# Designing a minibinder against a DUF397 domain protein

The target is a DUF397 domain-containing protein from Actinomycetes, and the sequence used here may be just one domain of it. The binding site spans a helix, neighbouring strands and the loops around them, with hydrophobic side chains in the middle and polar ones toward the rim.

Target sequence: MYSNGVPADSITNVTWVKATASDGIGGNCVEIARLEEGHVALRNSRDTSGPALVYNSAEWKAFLAGAKSGEFDGMTV

The starting design is an 85-residue minibinder with three helices.

Starting sequence: MSDSDESKDSKGVRVARAAARSLARAEREAAKESGKETKEEILERLEDTLDNLANFLKDYLGLSDKKAEKVKKVMVKGIKEVLEQ

Backbone model:
């Protein structure tokens, strides 16, 4: 199974789907692939030899739910 | 100082921070082996990836620019902390 930070081009036998078309131009685009056991991989379409984010199903759901519910809003940066 | 106590963070924040740190560690290890990429260059590439993630969150979840930017900044902070070690 793949870990966070593996080179995205080492993830093979998957279909990468563009996650946004809001600009109509593919400059700022995440691509997402579904992996085994509900894992998800994300890559930068402009850096496909760079690192992939890899989440299991629980992590992916927690990340999305947290972002939507405002868990990040009060964080000091 | 208490704001940095990670044990109090919500699960989504912990997941995001851990993922960001893992990206930074992986790229730092790759740069050590190649000898070609600087910390600044790694940061630029990873910030670009996280900027694309923020755009995804705006599109997929309907987040405002400010909320999506905050997610990006939390993750970038985790990247910077690793790269400065």
């Amino acid at each position: 199974m793949y870990s966070n930070g593996v080179p995205a081009d080492s993830i093979t036998n998957v279909t990468w789907v563009k996650a946004t078309a809001s600009d109509g131009i593919g400059g700022n685009c995440v691509e997402i692939a579904r992996l085994e056991e509900g894992h998800v991989a994300l890559r930068n379409s402009r850096d496909t030899s760079g690192p992939a984010l890899v989440y299991n199903s629980a992590e992916w759901k927690a990340f999305l739910a947290g972002a939507k519910s405002g868990e990040f809003d009060g964080m000091t940066v | 100082m208490s704001d940095s106590d990670e044990s109090k963070d919500s699960k989504g924040v912990r997941v995001a921070r851990a993922a960001a740190r893992s990206l930074a560690r992986a790229e730092r290890e790759a740069a050590k082996e190649s000898g070609k990429e600087t910390k600044e260059e790694i940061l630029e590439r990873l910030e670009d990836t996280l900027d694309n993630l923020a755009n995804f969150l705006k599109d997929y979840l309907g987040l405002s620019d400010k909320k999506a930017e905050k997610v990006k900044k939390v993750m970038v902070k985790g990247i910077k902390e690793v790269l400065e070690q």

All structures and outcomes here are computed predictions, and none has been tested by experiment. Each mutant is made from the running best, initially the starting design, and compared with it. Changes always refer to the binder.

## L53→Y

L53→Y comes out behind in the prediction. The binder's L53, on helix 2, rests against the target's F63. Tyrosine gives up that contact and reaches the target's V30, L42, R43 and L53, hydrogen bonding to the L42 backbone. Meanwhile the binder's D48 loses its hydrogen bond to target N44. The larger ring may win its new contacts by unsettling the helix, and the leucine stays.

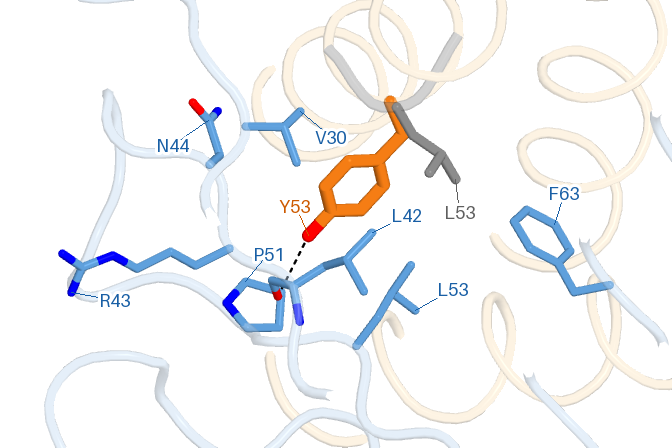
L53→Y beside target V30, L42, R43, L53 and F63, with the old side chain gray, the new one orange and target residues blue. Only one of the repeated predictions is pictured each time, with dashes for its possible hydrogen bonds; the text counts only contacts that most of the models share.

## N52→F/L61→P

N52→F/L61→P falls far behind, with no reliable placement of the binder on the target. Both positions are in helix 2: N52 touches the target's C29 and hydrogen bonds to its N44, while L61 lies against target L64 and K68. Phenylalanine could crowd the first site, and proline, lacking a backbone NH, could distort the end of the helix. Either might be responsible, and neither is kept.

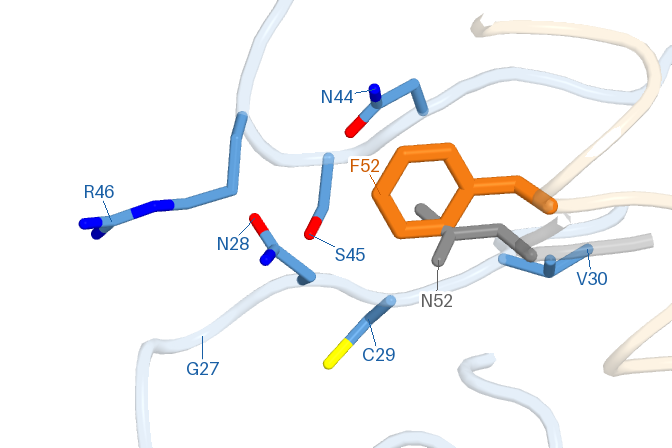
N52→F with target N28, C29, V30 and N44.

## L57→F/L61→A

L57→F/L61→A is also expected to hurt badly, and the complex again has no dependable arrangement. In the running best, these helix 2 leucines cover the target's helix, L57 at F63 and L61 at L64 and K68. Enlarging one and shortening the other plausibly spoils that fit, though their effects cannot be separated. Both leucines remain.

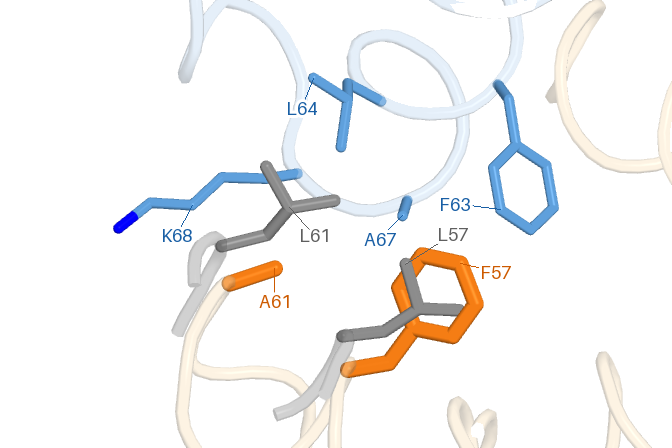
L57→F/L61→A with target F63, L64, A67 and K68.

## E27→L/L53→F

The prediction puts E27→L/L53→F far behind, so it is dropped. On helix 1, leucine touches the target's P51 just as glutamate does. Phenylalanine keeps target F63 and adds target L42 and L53. Farther off, however, the binder's D59 loses its hydrogen bond to target T20, and its K70 and V74 leave target V77. A ring at 53 may push the binder out of position, although the loss of glutamate could also contribute.

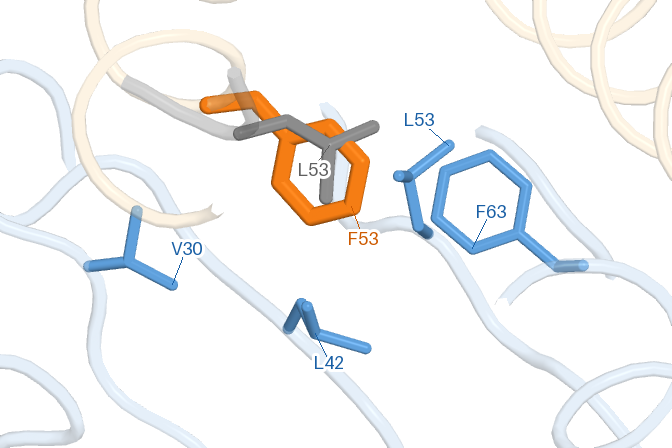
L53→F among target V30, L42, L53 and F63.

## A16→M

A16→M on its own is expected to hurt severely, leaving the binder's position uncertain. This helix 1 alanine sits against the target's F63 and F72. Methionine suits aromatic neighbours chemically, so the likely problem is space: where a methyl group already reaches both rings, a longer chain would hold the helix away. Alanine is retained.

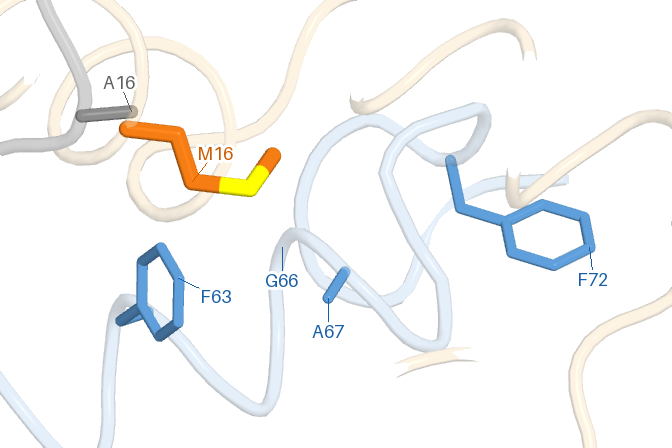
A16→M near target F63, G66, A67 and F72.

## A16→L/A19→M

With A16→L/A19→M, the design again lands far behind and no trustworthy complex emerges. The binder's A19 lies a turn beyond A16 and touches the target's Y55, so both changes add bulk to the same face of helix 1. The result agrees with a tight fit at 16 but says little about 19 alone. The running best is unchanged.

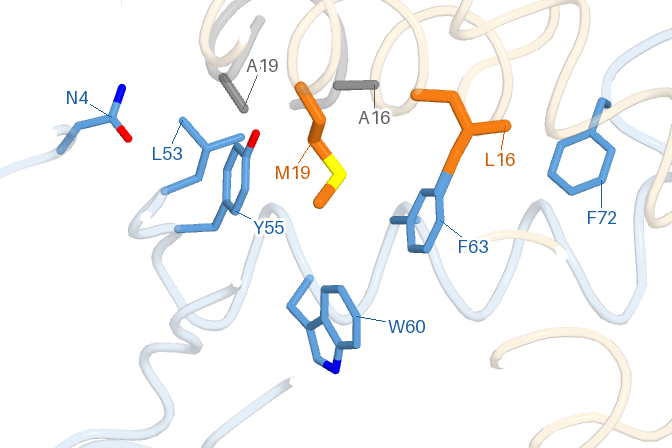
A16→L/A19→M with target L53, Y55, F63 and F72.

## K67→R

K67→R comes out ahead in the prediction. The lysine, on helix 3, forms a salt bridge with the target's D73. Arginine preserves it, adds a hydrogen bond to the backbone of target K68 and touches target G70. Its broad guanidinium group can serve several acceptors at once, which probably suits this spot where the target's helix runs into a loop. Elsewhere, the hydrogen bond to target E71 passes from the binder's G12 to its S10. This mutant becomes the running best.

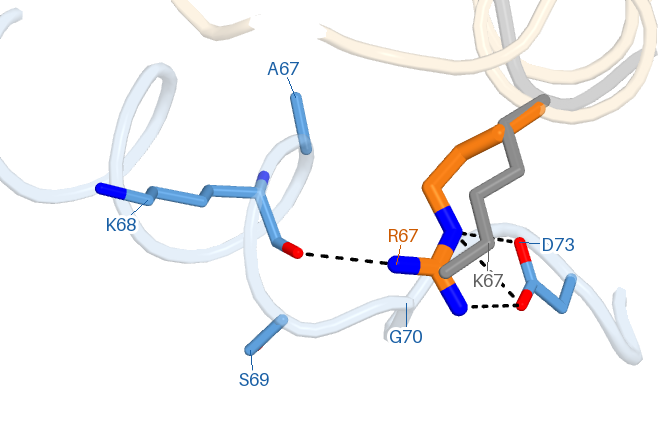
K67→R with target K68, G70 and D73.

## F56→V

F56→V is expected to hurt a great deal. From helix 2, the phenylalanine reaches into a hydrophobic pocket formed by the target's A19, V30, I32 and W60. Valine still touches A19 and V30 but falls short of I32 and W60, and the binder's N52 loses its hydrogen bond to target N44. Leaving the pocket partly empty is the likely cost, and F56 stays.

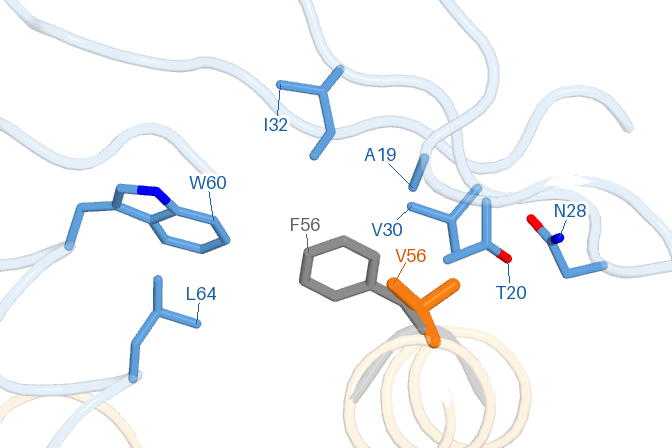
F56→V with target A19, V30, I32 and W60.

## S4→N/T49→L

S4→N/T49→L moves ahead in the prediction and is carried forward. Position 4, in the binder's opening loop, has no lasting target contact before or after. On helix 2, T49 hydrogen bonds to the target's N44, whereas leucine gives up that bond and lies against both R43 and N44. The binder's A19 also gains a backbone hydrogen bond to target N4. Better packing and leucine's preference for helices are plausible reasons, but neither change is tested alone.

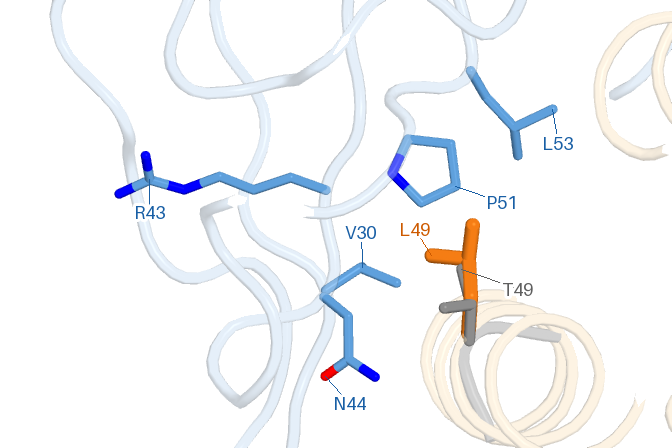
T49→L with target R43, N44 and P51.

## S22→N/L23→F

S22→N/L23→F comes out well behind and is discarded. On helix 1, asparagine touches the target's N4 as serine does, while phenylalanine keeps the leucine's contacts with target P51 and L53 and adds A52. The backbone hydrogen bond from the binder's A19 to target N4 disappears. Extra bulk may displace the helix, but these modest contact differences do not explain so large a drop.

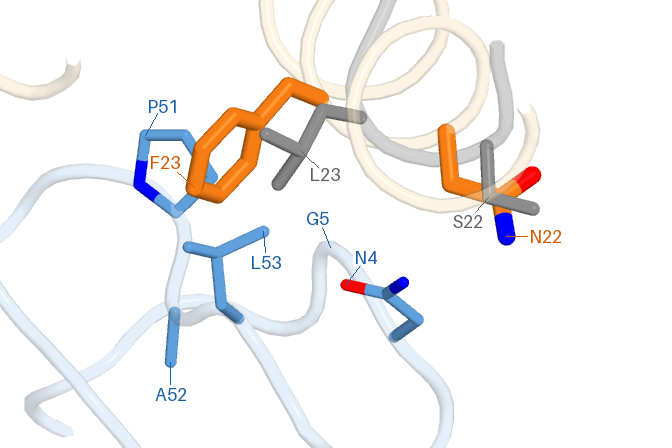
S22→N/L23→F with target N4, P51, A52 and L53.

## V13→Y

The prediction places V13→Y behind the running best. Early in helix 1, valine nestles against the target's E71, F72 and M75. Tyrosine keeps F72 and M75 and makes a backbone hydrogen bond to E71, but the binder's D9 and S10 lose their contacts with target M75 and E71. The ring seems to disturb the preceding loop, so valine is kept.

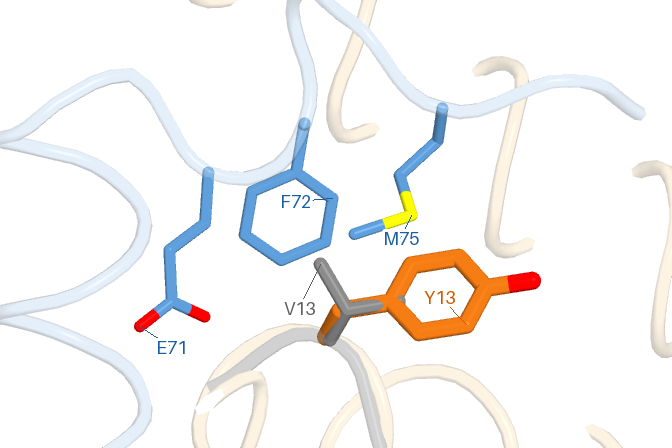
V13→Y with target E71, F72 and M75.

## K11→N/A19→Y

K11→N/A19→Y is expected to hurt. On helix 1, lysine rests on the target's A62, which the shorter asparagine only grazes. Tyrosine keeps the alanine's contacts with target N4 and Y55, spreads over L53, V54 and E59, and hydrogen bonds to E59 and the V54 backbone. The binder's D9 and S22 lose contact with target M75 and N4, respectively. Either change could account for the setback, and despite the richer contacts at 19, neither is adopted.

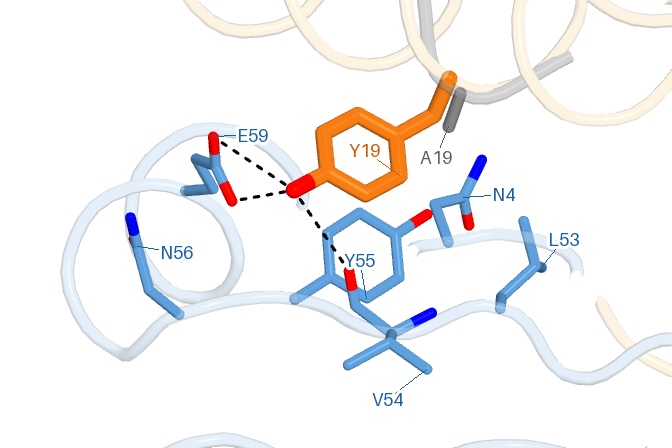
A19→Y with target N4, L53, V54, Y55 and E59.

## K11→R/L53→Q

K11→R/L53→Q comes out about level, so the running best stands. Arginine lies on the target's A62 as lysine does. Glutamine keeps the leucine's contact with target F63, adds L42 and hydrogen bonds to target Y55. Being uncharged and near leucine in size, it may fit where rings do not, with the hydrogen bond offsetting the cost of burying an amide.

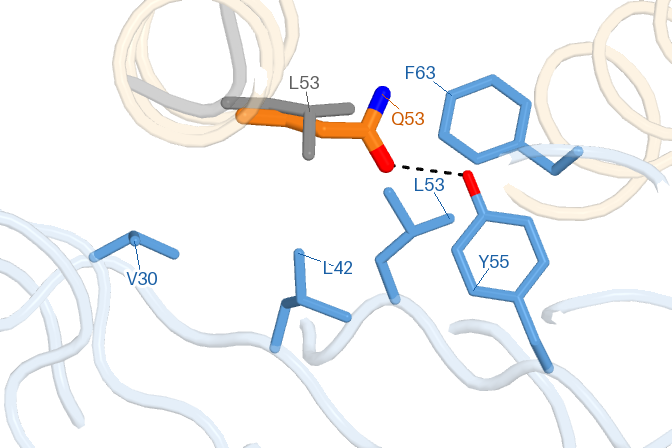
L53→Q with target L42, Y55 and F63.

## M1→Q/F56→V

M1→Q/F56→V trails by a wide margin in the prediction and is set aside. Neither residue at the binder's first position holds a contact with the target. Valine at 56 now touches only target V30, losing A19, I32 and W60. Since F56→V alone is similarly costly, the underfilled pocket is the probable cause.

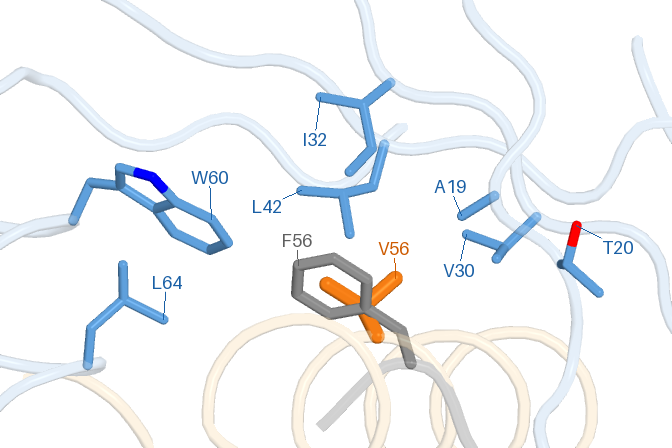
F56→V with target A19, V30, I32 and W60.

## E27→Q/N52→G

E27→Q/N52→G is expected to help, and it becomes the running best. Glutamine still touches the target's P51 and adds a hydrogen bond to the backbone of target G5, plausibly through an amide NH that glutamate lacks. Glycine surrenders the asparagine's hydrogen bonds to target N28 and N44 and only brushes N28, C29 and V30. The binder's D48 now lies against target N28, and its S22 hydrogen bonds to target N4. Removing the side chain may let helix 2 settle more comfortably, but the gain belongs to the pair.

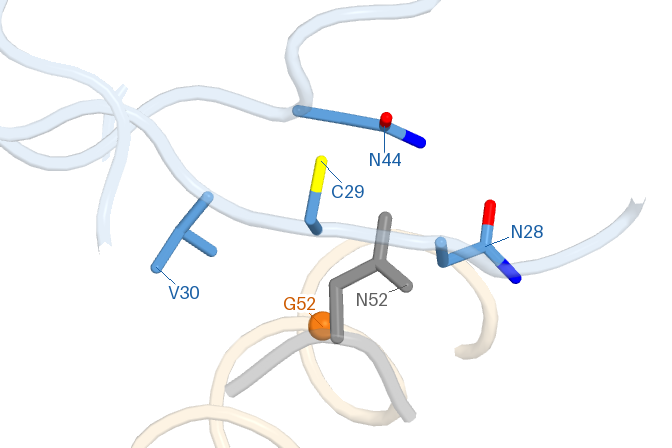
N52→G with target N28, C29, V30 and N44.

## L53→K

L53→K drops far behind in the prediction and is not kept. Lysine retains the leucine's contact with target F63, reaches target L53 and hydrogen bonds to target Y55. The binder's L23, D51 and L57 lose contacts with target L53, N28 and A67, respectively. Glutamine also bonds to Y55 in a mutant that holds level, so the likely trouble here is a positive charge buried without an acidic partner.

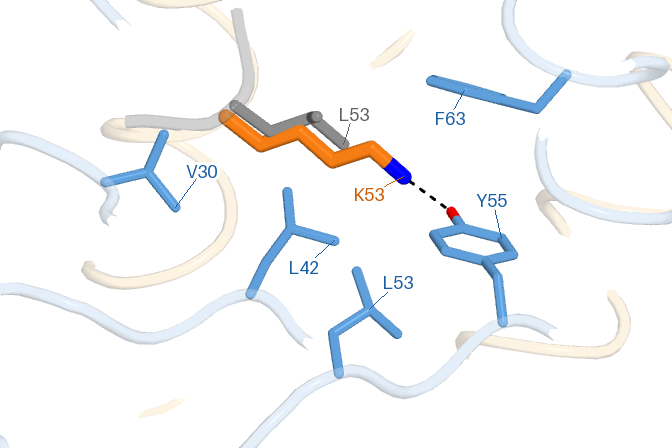
L53→K with target L53, Y55 and F63.

## L46→Q/G52→Y

L46→Q/G52→Y is expected to hurt heavily, leaving the running best in place. On helix 2, glutamine all but loses the leucine's contact with the target's P51. Tyrosine, where glycine makes little contact, presses against target N28, C29, V30 and N44 and hydrogen bonds to N28. Yet the binder's D48 leaves target N28, and its L23 leaves target N4 and L53. The ring may act as a wedge, though the weaker contact at 46 could matter too.

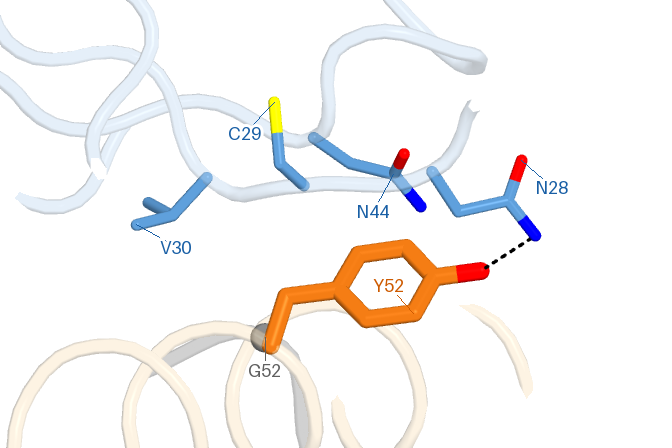
G52→Y with target N28, C29, V30 and N44.

## The final design

The best design overall carries S4→N/E27→Q/T49→L/N52→G/K67→R. It comes out far ahead of the start in the prediction, and its interface is modelled with confidence.

Final sequence: MSDNDESKDSKGVRVARAAARSLARAQREAAKESGKETKEEILERLEDLLDGLANFLKDYLGLSDKRAEKVKKVMVKGIKEVLEQ

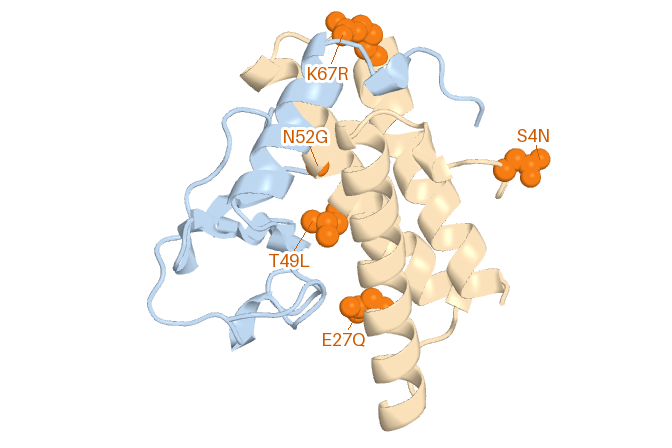
The whole final complex, with the target pale blue, the binder pale orange and side chains that differ from the start shown as orange spheres.

## What this target wants from a binder

The predictions favor a closely fitted hydrophobic centre. The binder's F56 fills the pocket of target A19, V30, I32 and W60, where valine appears too small. Binder A16, L53, L57, V71 and M75 surround target F63, while V13 and V74 cover target F72 and M75, and L61 lies along the target's helix. Position 16 does best as alanine and 13 as a compact valine. Position 53 appears to need a neutral, medium-sized side chain: leucine, or perhaps glutamine.

At the rim, the predictions favor arginine at binder position 67, which pairs with target D73 and reaches the nearby backbone. Leucine at 49, glutamine at 27 and glycine at 52 also belong to improved designs, although each arrives with a second change.

The predictions argue against shrinking the binder's F56, enlarging its A16, or placing a ring at 13 or a ring or positive charge at 53. Mutants with new aromatics at 19, 23, 52 or 57 also fall behind, with the blame less certain. On this target, a side chain's extra contacts often come with losses elsewhere, so each change is best judged across the whole interface.